# Side-chain swaps in a minibinder against a putative anthranilate synthase

The target is a putative bacterial anthranilate synthase.

Target sequence: MFGVCLGLQGIVEAFGGELGVLDYPMHGKPSTVRHRGVGIFEGLPTEFQVGRYHSLFARRETFPACLEVTAETEDGVIMGVRHRELPIEAVQFHPESILTAEGDHGLKLMENAVKLGKTAKVGLG

Starting binder sequence: SPFMRFYSIGDFLVRDDGKVYYIEMIDDENKKYRIRDADSGESIEVTQKELKQMIIEMIKSYAQ

Predicted starting complex, target first:
Amino acid sequence: MFGVCLGLQGIVEAFGGELGVLDYPMHGKPSTVRHRGVGIFEGLPTEFQVGRYHSLFARRETFPACLEVTAETEDGVIMGVRHRELPIEAVQFHPESILTAEGDHGLKLMENAVKLGKTAKVGLG
Amino acid sequence: SPFMRFYSIGDFLVRDDGKVYYIEMIDDENKKYRIRDADSGESIEVTQKELKQMIIEMIKSYAQ
């Protein structure tokens, strides 16, 4: 299972986490993400620019113990999560966005997501 | 803005069985989202509350 934006938010809530509302909604704004180089982030630069299109974020205070944080912004907004046991990963940013297109990092992330568990190749709409 | 959107066009969820659900369209006037199953091509229109609940239920069903 791989989720983007609402997919991350749904995964966090489904496992008992809570969401907050950003002080400033991100509507087509770039951020730098720093990640742990695991899962769908394998082989990507430690930091890269991403496009953000969200007003909700996962709260750290209630973050589910069965999930782990795989990526975040410099100011600590959760940008990537995975389940510790199940083949479930998600990102809060849009890997398909033109704001994520530098160095084809979004495309490479999507290629890694296709390999998650037994999942067939995914198309973006 | 008259509609506080939580979700964006292109937000999606991919299951292990290859099913892909994504936001195809947002109807700001009626405060609804159109959700498309990429495999069947079927679409439904839902409120933001219904969409949140639907996504949570899909993930919980998958995790069982």

All structures and effects on binding described here are computed predictions, untested by experiment.

1. What does Phe6Tyr/Leu13Arg do to the starting binder? Result: it ranks lower, and the starting design remains the incumbent. The binder's loop residue Phe6 rests against target Leu56, and Leu13, in its first strand, against target Met1. The variant cannot be placed reliably. A charge beside nonpolar Met1 may be unwelcome, but the two swaps are not tested separately.

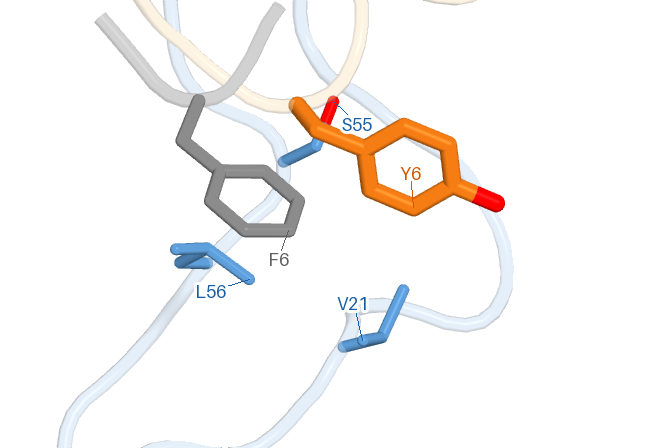
Phe6Tyr, with the old side chain in gray, the new one in orange, and target Val21, Ser55 and Leu56 in blue. These views use one predicted model apiece and draw its polar contacts as dashes; the description keeps to bonds found in a majority of the models.

2. How does Asp16Arg/Ile56Glu/Lys60Trp fare? Result: this variant ranks below the incumbent. Binder Asp16, in a loop, hydrogen-bonds to the backbone of target Met1. On the binder's helix, Ile56 meets target Glu13 and Ala14, and Lys60 meets Ala14. The new contacts are uncertain, though repulsion between Glu56 and target Glu13 is one possible cost.

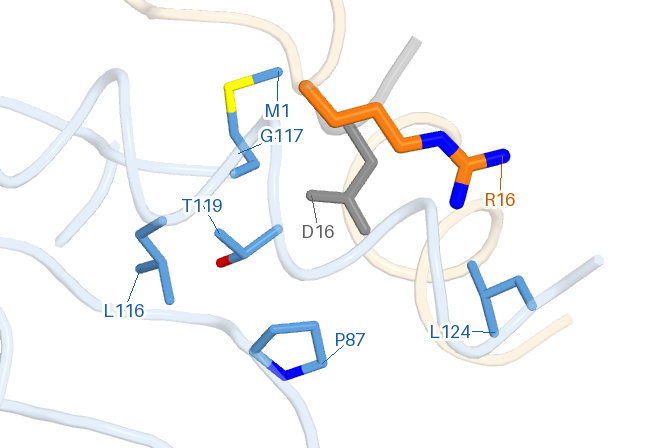
Asp16Arg, shown with target residues including Met1, Pro87 and Gly117.

3. What follows from Tyr7Arg/Ile56Ala/Tyr62Phe? Result: the design ranks lower. In the incumbent, loop residue Tyr7 lies against target Leu6, while helix residues Ile56 and Tyr62 cover target Glu13 and Ala14, and Met1 and Ile88, respectively. No dependable arrangement emerges for the variant. The added charge, the shortened side chain or the missing hydroxyl could each contribute.

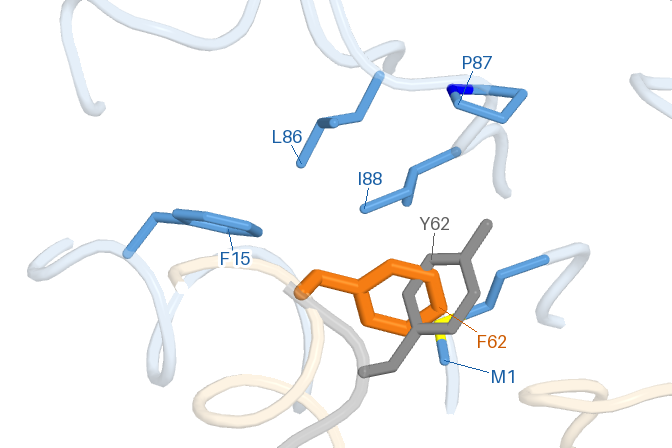
Tyr62Phe, overlaid on the earlier design's pose, with target Met1, Phe15 and Ile88.

4. Where does Phe12Ser/Ala63Arg rank? Result: lower than the incumbent. Binder Phe12 pairs its strand backbone with target Val4 and touches both Phe2 and Val4, while Ala63, near the helix end, sits against target Phe15. The variant's placement is unresolved. Both swaps bring polar groups to nonpolar contacts, which plausibly suits them poorly.

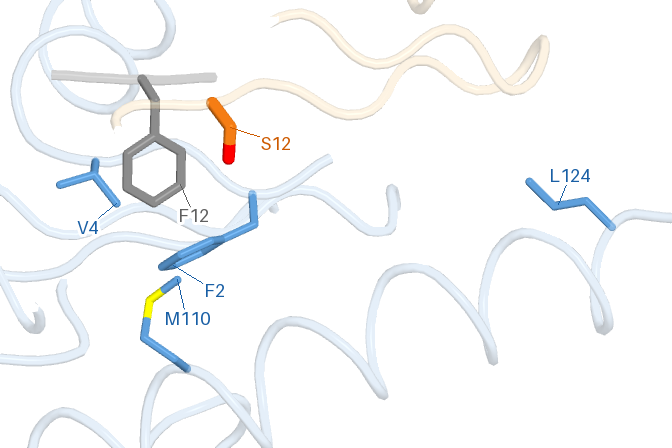
Phe12Ser, with target Phe2, Val4, Met110 and Leu124.

5. What is the effect of Tyr7Ile/Val14Leu? Result: the pair ranks lower. Binder Tyr7 contacts target Leu6, and strand residue Val14 lies against target Phe2, sharing a backbone hydrogen bond with it. Both replacements are hydrophobic, and without a trustworthy model of the variant the contacts do not explain the loss.

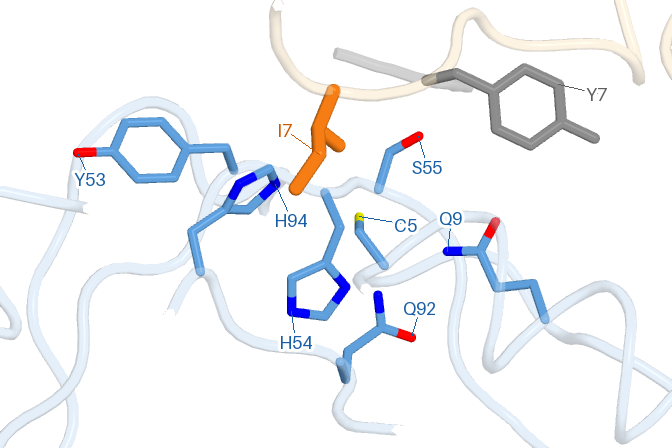
Tyr7Ile, overlaid on the earlier design's pose, with target residues including Cys5, Tyr53 and His94.

6. How does Ile55Met compare? Result: it ranks about level, and the incumbent stays. Ile55, on the binder's helix, leans on target Leu6. Methionine might offer similar nonpolar surface, but its position cannot be established with confidence.

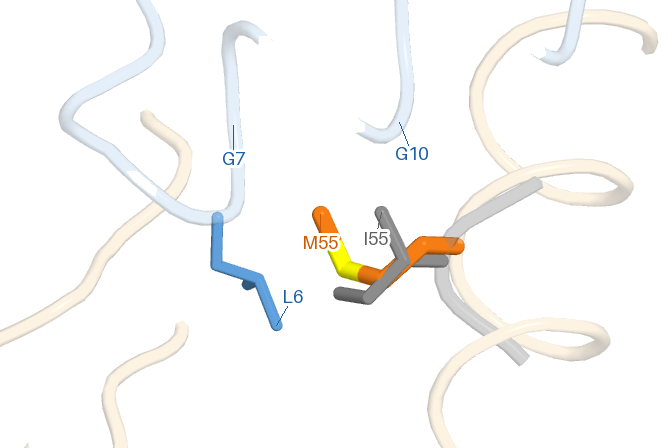
Ile55Met, with target Leu6, Gly7 and Gly10.

7. What happens with Phe6Asn/Val14Met? Result: the design ranks far higher and becomes the incumbent. Binder Asn6 touches target Leu56 as phenylalanine did, and Met14 retains both the packing and the backbone hydrogen bond with target Phe2. The partners are unchanged, so they do not explain the gain. Flexible methionine may fit the aromatic ring better, but neither swap can be credited alone.

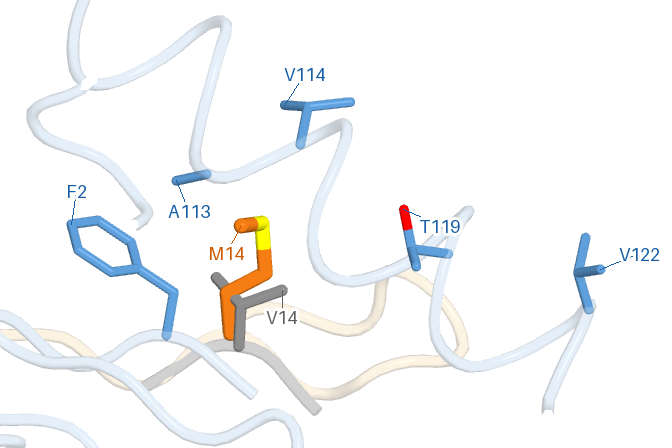
Val14Met, with target residues including Phe2, Ala113 and Val114.

8. What does Asp16Met do? Result: it ranks far lower than the new incumbent. The binder's loop gives up its hydrogen bond to the backbone of target Met1, and Met16 only grazes target Met1, Pro87 and Gly117. A polar contact appears to be traded for a hydrophobic side chain with little to bury itself against.

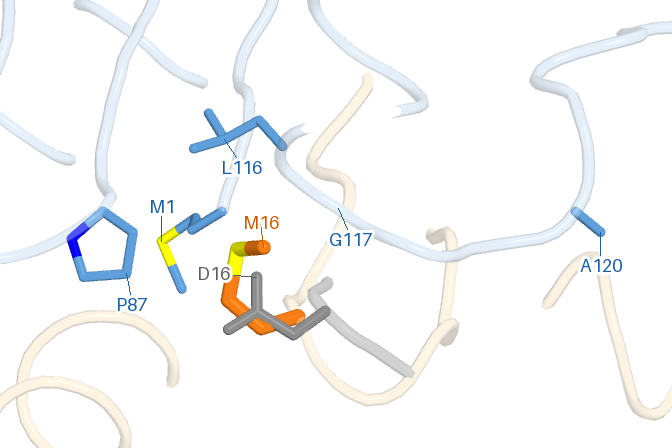
Asp16Met, with target Met1, Pro87, Leu116 and Gly117.

9. How does Leu13Phe/Ile23Val/Ile59Met turn out? Result: the combination ranks far lower. Binder Leu13 contacts target Met1, and Ile23, in the second strand, contacts target Leu6. Helix residue Ile59 nestles among target Met1, Gly10, Ile11, Ala14 and Phe15. The variant has no reliable docking arrangement. Since all the swaps stay hydrophobic, size or shape is a likely problem.

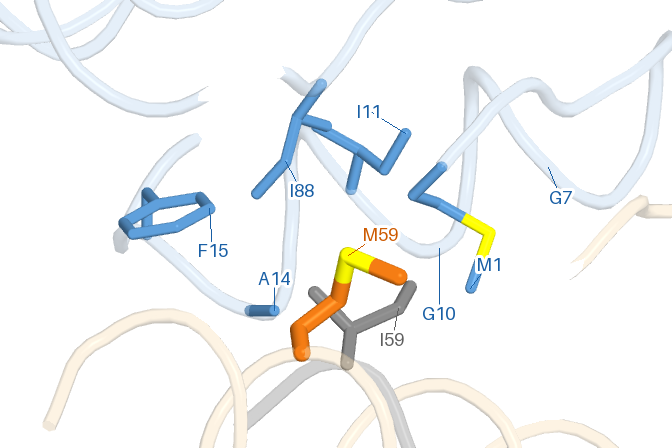
Ile59Met, with target residues including Met1, Gly10, Ile11, Ala14 and Phe15.

10. What comes of Tyr7Asn alone? Result: it ranks far below the incumbent. Binder Tyr7 covers target Leu6, whereas the asparagine variant cannot be positioned with any certainty. This isolated swap suggests that the aromatic side chain matters, consistent with the losses in rounds 3 and 5, which include arginine and isoleucine here.

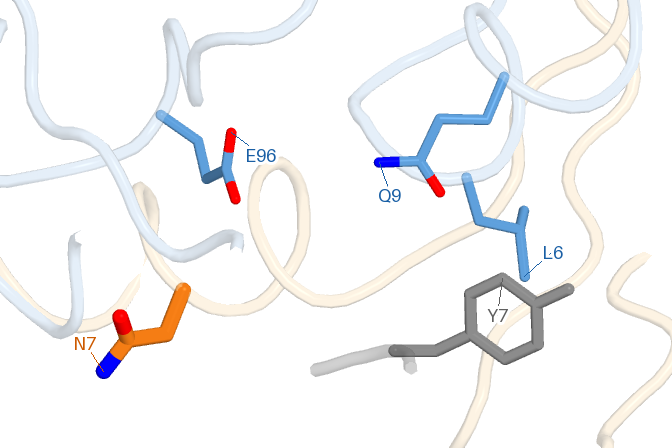
Tyr7Asn, overlaid on the earlier design's pose, with target Leu6, Gln9 and Glu96.

11. Where does Phe12Met land? Result: far higher in rank, so Met12 joins Asn6 and Met14 in the incumbent. It keeps the contacts with target Phe2 and Val4 and the backbone pairing with Val4, but no longer reaches target Met110. Binder Asp16 also loses its hydrogen bond to target Met1, so that bond is not indispensable. These losses do not account for the gain; a pliable nonpolar side chain may simply settle more easily against the target's strand.

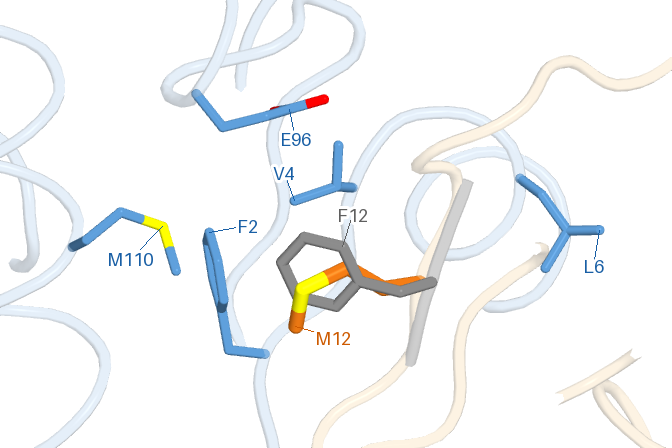
Phe12Met, with target residues including Phe2, Val4 and Met110.

12. How does the design respond to Ile56Phe? Result: it ranks far lower. Ile56 on the binder's helix touches target Glu13 and Ala14, while Phe56 retains only Ala14. The rigid ring probably fits this helical surface less well than isoleucine, despite offering more nonpolar area.

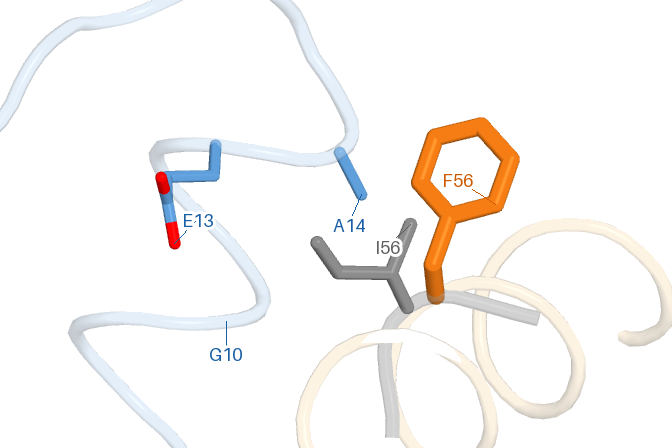
Ile56Phe, with target Gly10, Glu13 and Ala14.

13. What does Ile59Tyr bring? Result: a far lower rank. Binder Tyr59 keeps isoleucine's contacts with target Met1, Gly10, Ile11 and Ala14, adds Gly7 and Ile88, and hydrogen-bonds to the Gly7 backbone. The bond from binder Asp16 to target Met1 also returns. The added contacts leave the drop unexplained, although a bulky ring may crowd the space between the helices.

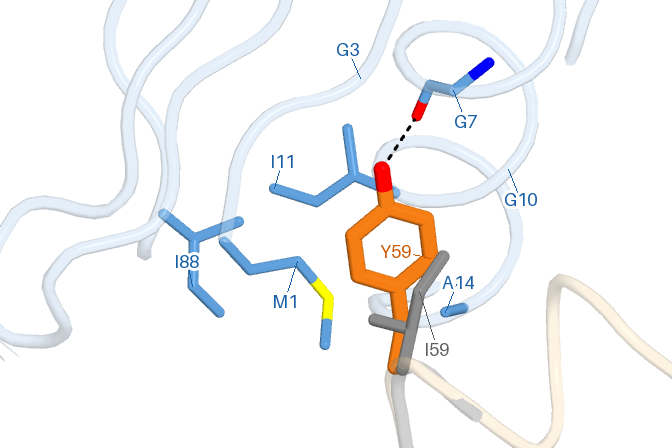
Ile59Tyr, with target residues including Met1, Gly7, Ile11 and Ile88.

14. How does Asn6Arg/Lys60Arg perform? Result: the pair ranks far lower. In the binder's loop, Arg6 still meets target Leu56. On the helix, Arg60 keeps its contact with target Ala14 and adds a hydrogen bond to that residue's backbone. Nothing in these contacts explains the decline, and either arginine could be responsible.

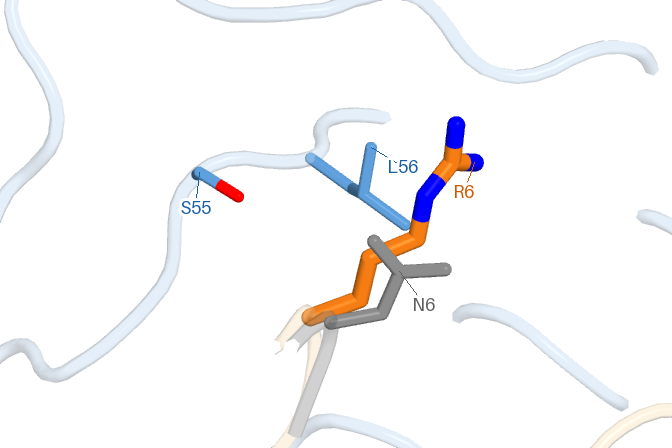
Asn6Arg, with target Ser55 and Leu56.

15. What is the outcome of Arg5Pro/Leu13Met? Result: it ranks far below the incumbent. Binder Arg5 only brushes target Ser55, and Pro5 makes no lasting contact. Strand residue Met13 keeps leucine's contact with target Met1 and also reaches Gly7. Proline may restrict the loop unfavorably, or position 13 may prefer leucine; this round cannot distinguish the two.

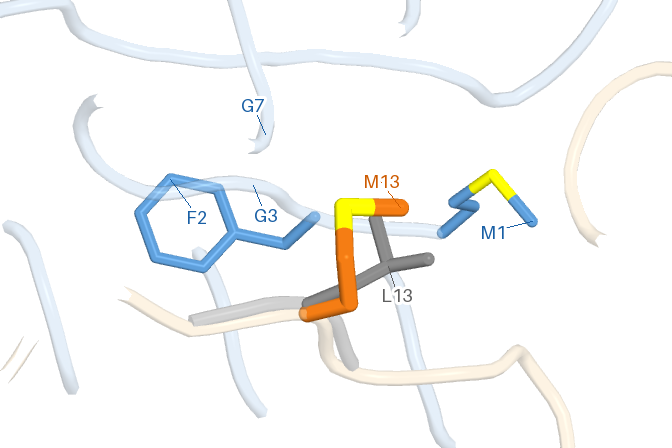
Leu13Met, with target Met1, Phe2, Gly3 and Gly7.

16. How does Arg15Glu/Lys52Arg/Ile59Val fare? Result: it ranks higher, and all three swaps enter the incumbent. Binder position 15, on the first strand, hardly reaches target Met1 before or after. Arg52 preserves lysine's salt bridge from the helix to target Glu13. Val59 keeps target Met1, Ile11 and Ala14, gives up Gly10 and gains Phe15. A smaller side chain may let the helices sit together more comfortably, which would fit the losses with methionine and tyrosine here, but valine's share is not isolated.

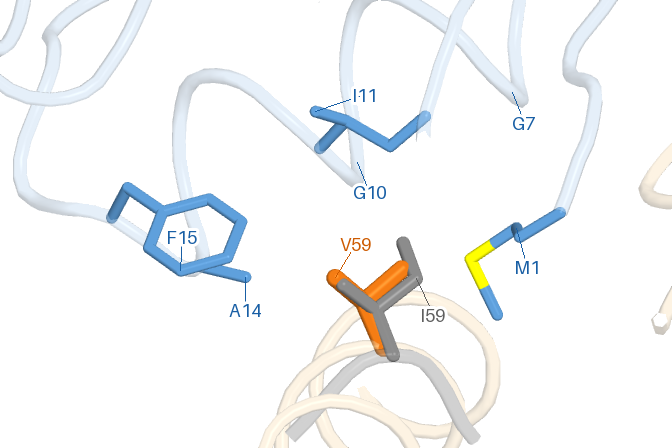
Ile59Val, with target residues including Met1, Gly10, Ile11, Ala14 and Phe15.

The best design is that of round 16, carrying Phe6Asn/Phe12Met/Val14Met/Arg15Glu/Lys52Arg/Ile59Val. It ranks far higher than the start, and its interface is predicted with confidence.

Final binder sequence: SPFMRNYSIGDMLMEDDGKVYYIEMIDDENKKYRIRDADSGESIEVTQKELRQMIIEMVKSYAQ

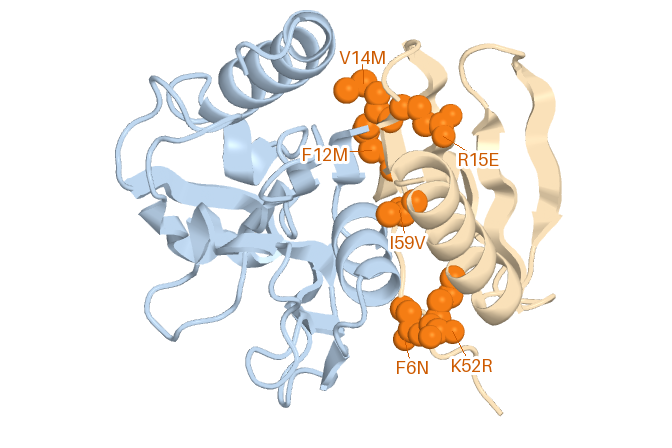
The final complex, with the target in pale blue, the binder in pale orange and side chains that differ from the start as orange spheres.

The predictions favor a binder whose first strand pairs with the backbone of target Phe2 and Val4 and covers them with flexible nonpolar side chains. Binder Met12 has the clearest support. Met14, which also reaches target Ala113 in the final model, shares its evidence with Asn6 against target Leu56. Nearby, binder Leu13 covers target Met1, and Tyr7, Leu51 and Ile55 gather around target Leu6. Small polar binder residues supply hydrogen bonds: Ser8 to the backbone of target Tyr53, Asp11 to target His94 and the Leu6 backbone, and Asp16 to the target Met1 backbone. Ser8, Asp11 and Leu51 are never varied, so their importance is untested.

On the binder's helix, the predictions favor a positive residue at 52 facing target Glu13, isoleucine at 56, and a compact branched side chain at 59 against target Met1, Ile11, Ala14 and Phe15. Binder Lys60, Tyr62 and Ala63 complete this face. Single swaps argue against phenylalanine at 56, tyrosine at 59, asparagine at 7 and methionine at 16. Combined swaps caution, less firmly, against replacing Leu13 or putting new charges on nonpolar contacts. For predicted binding to this target, side-chain fit appears to matter more than added contacts.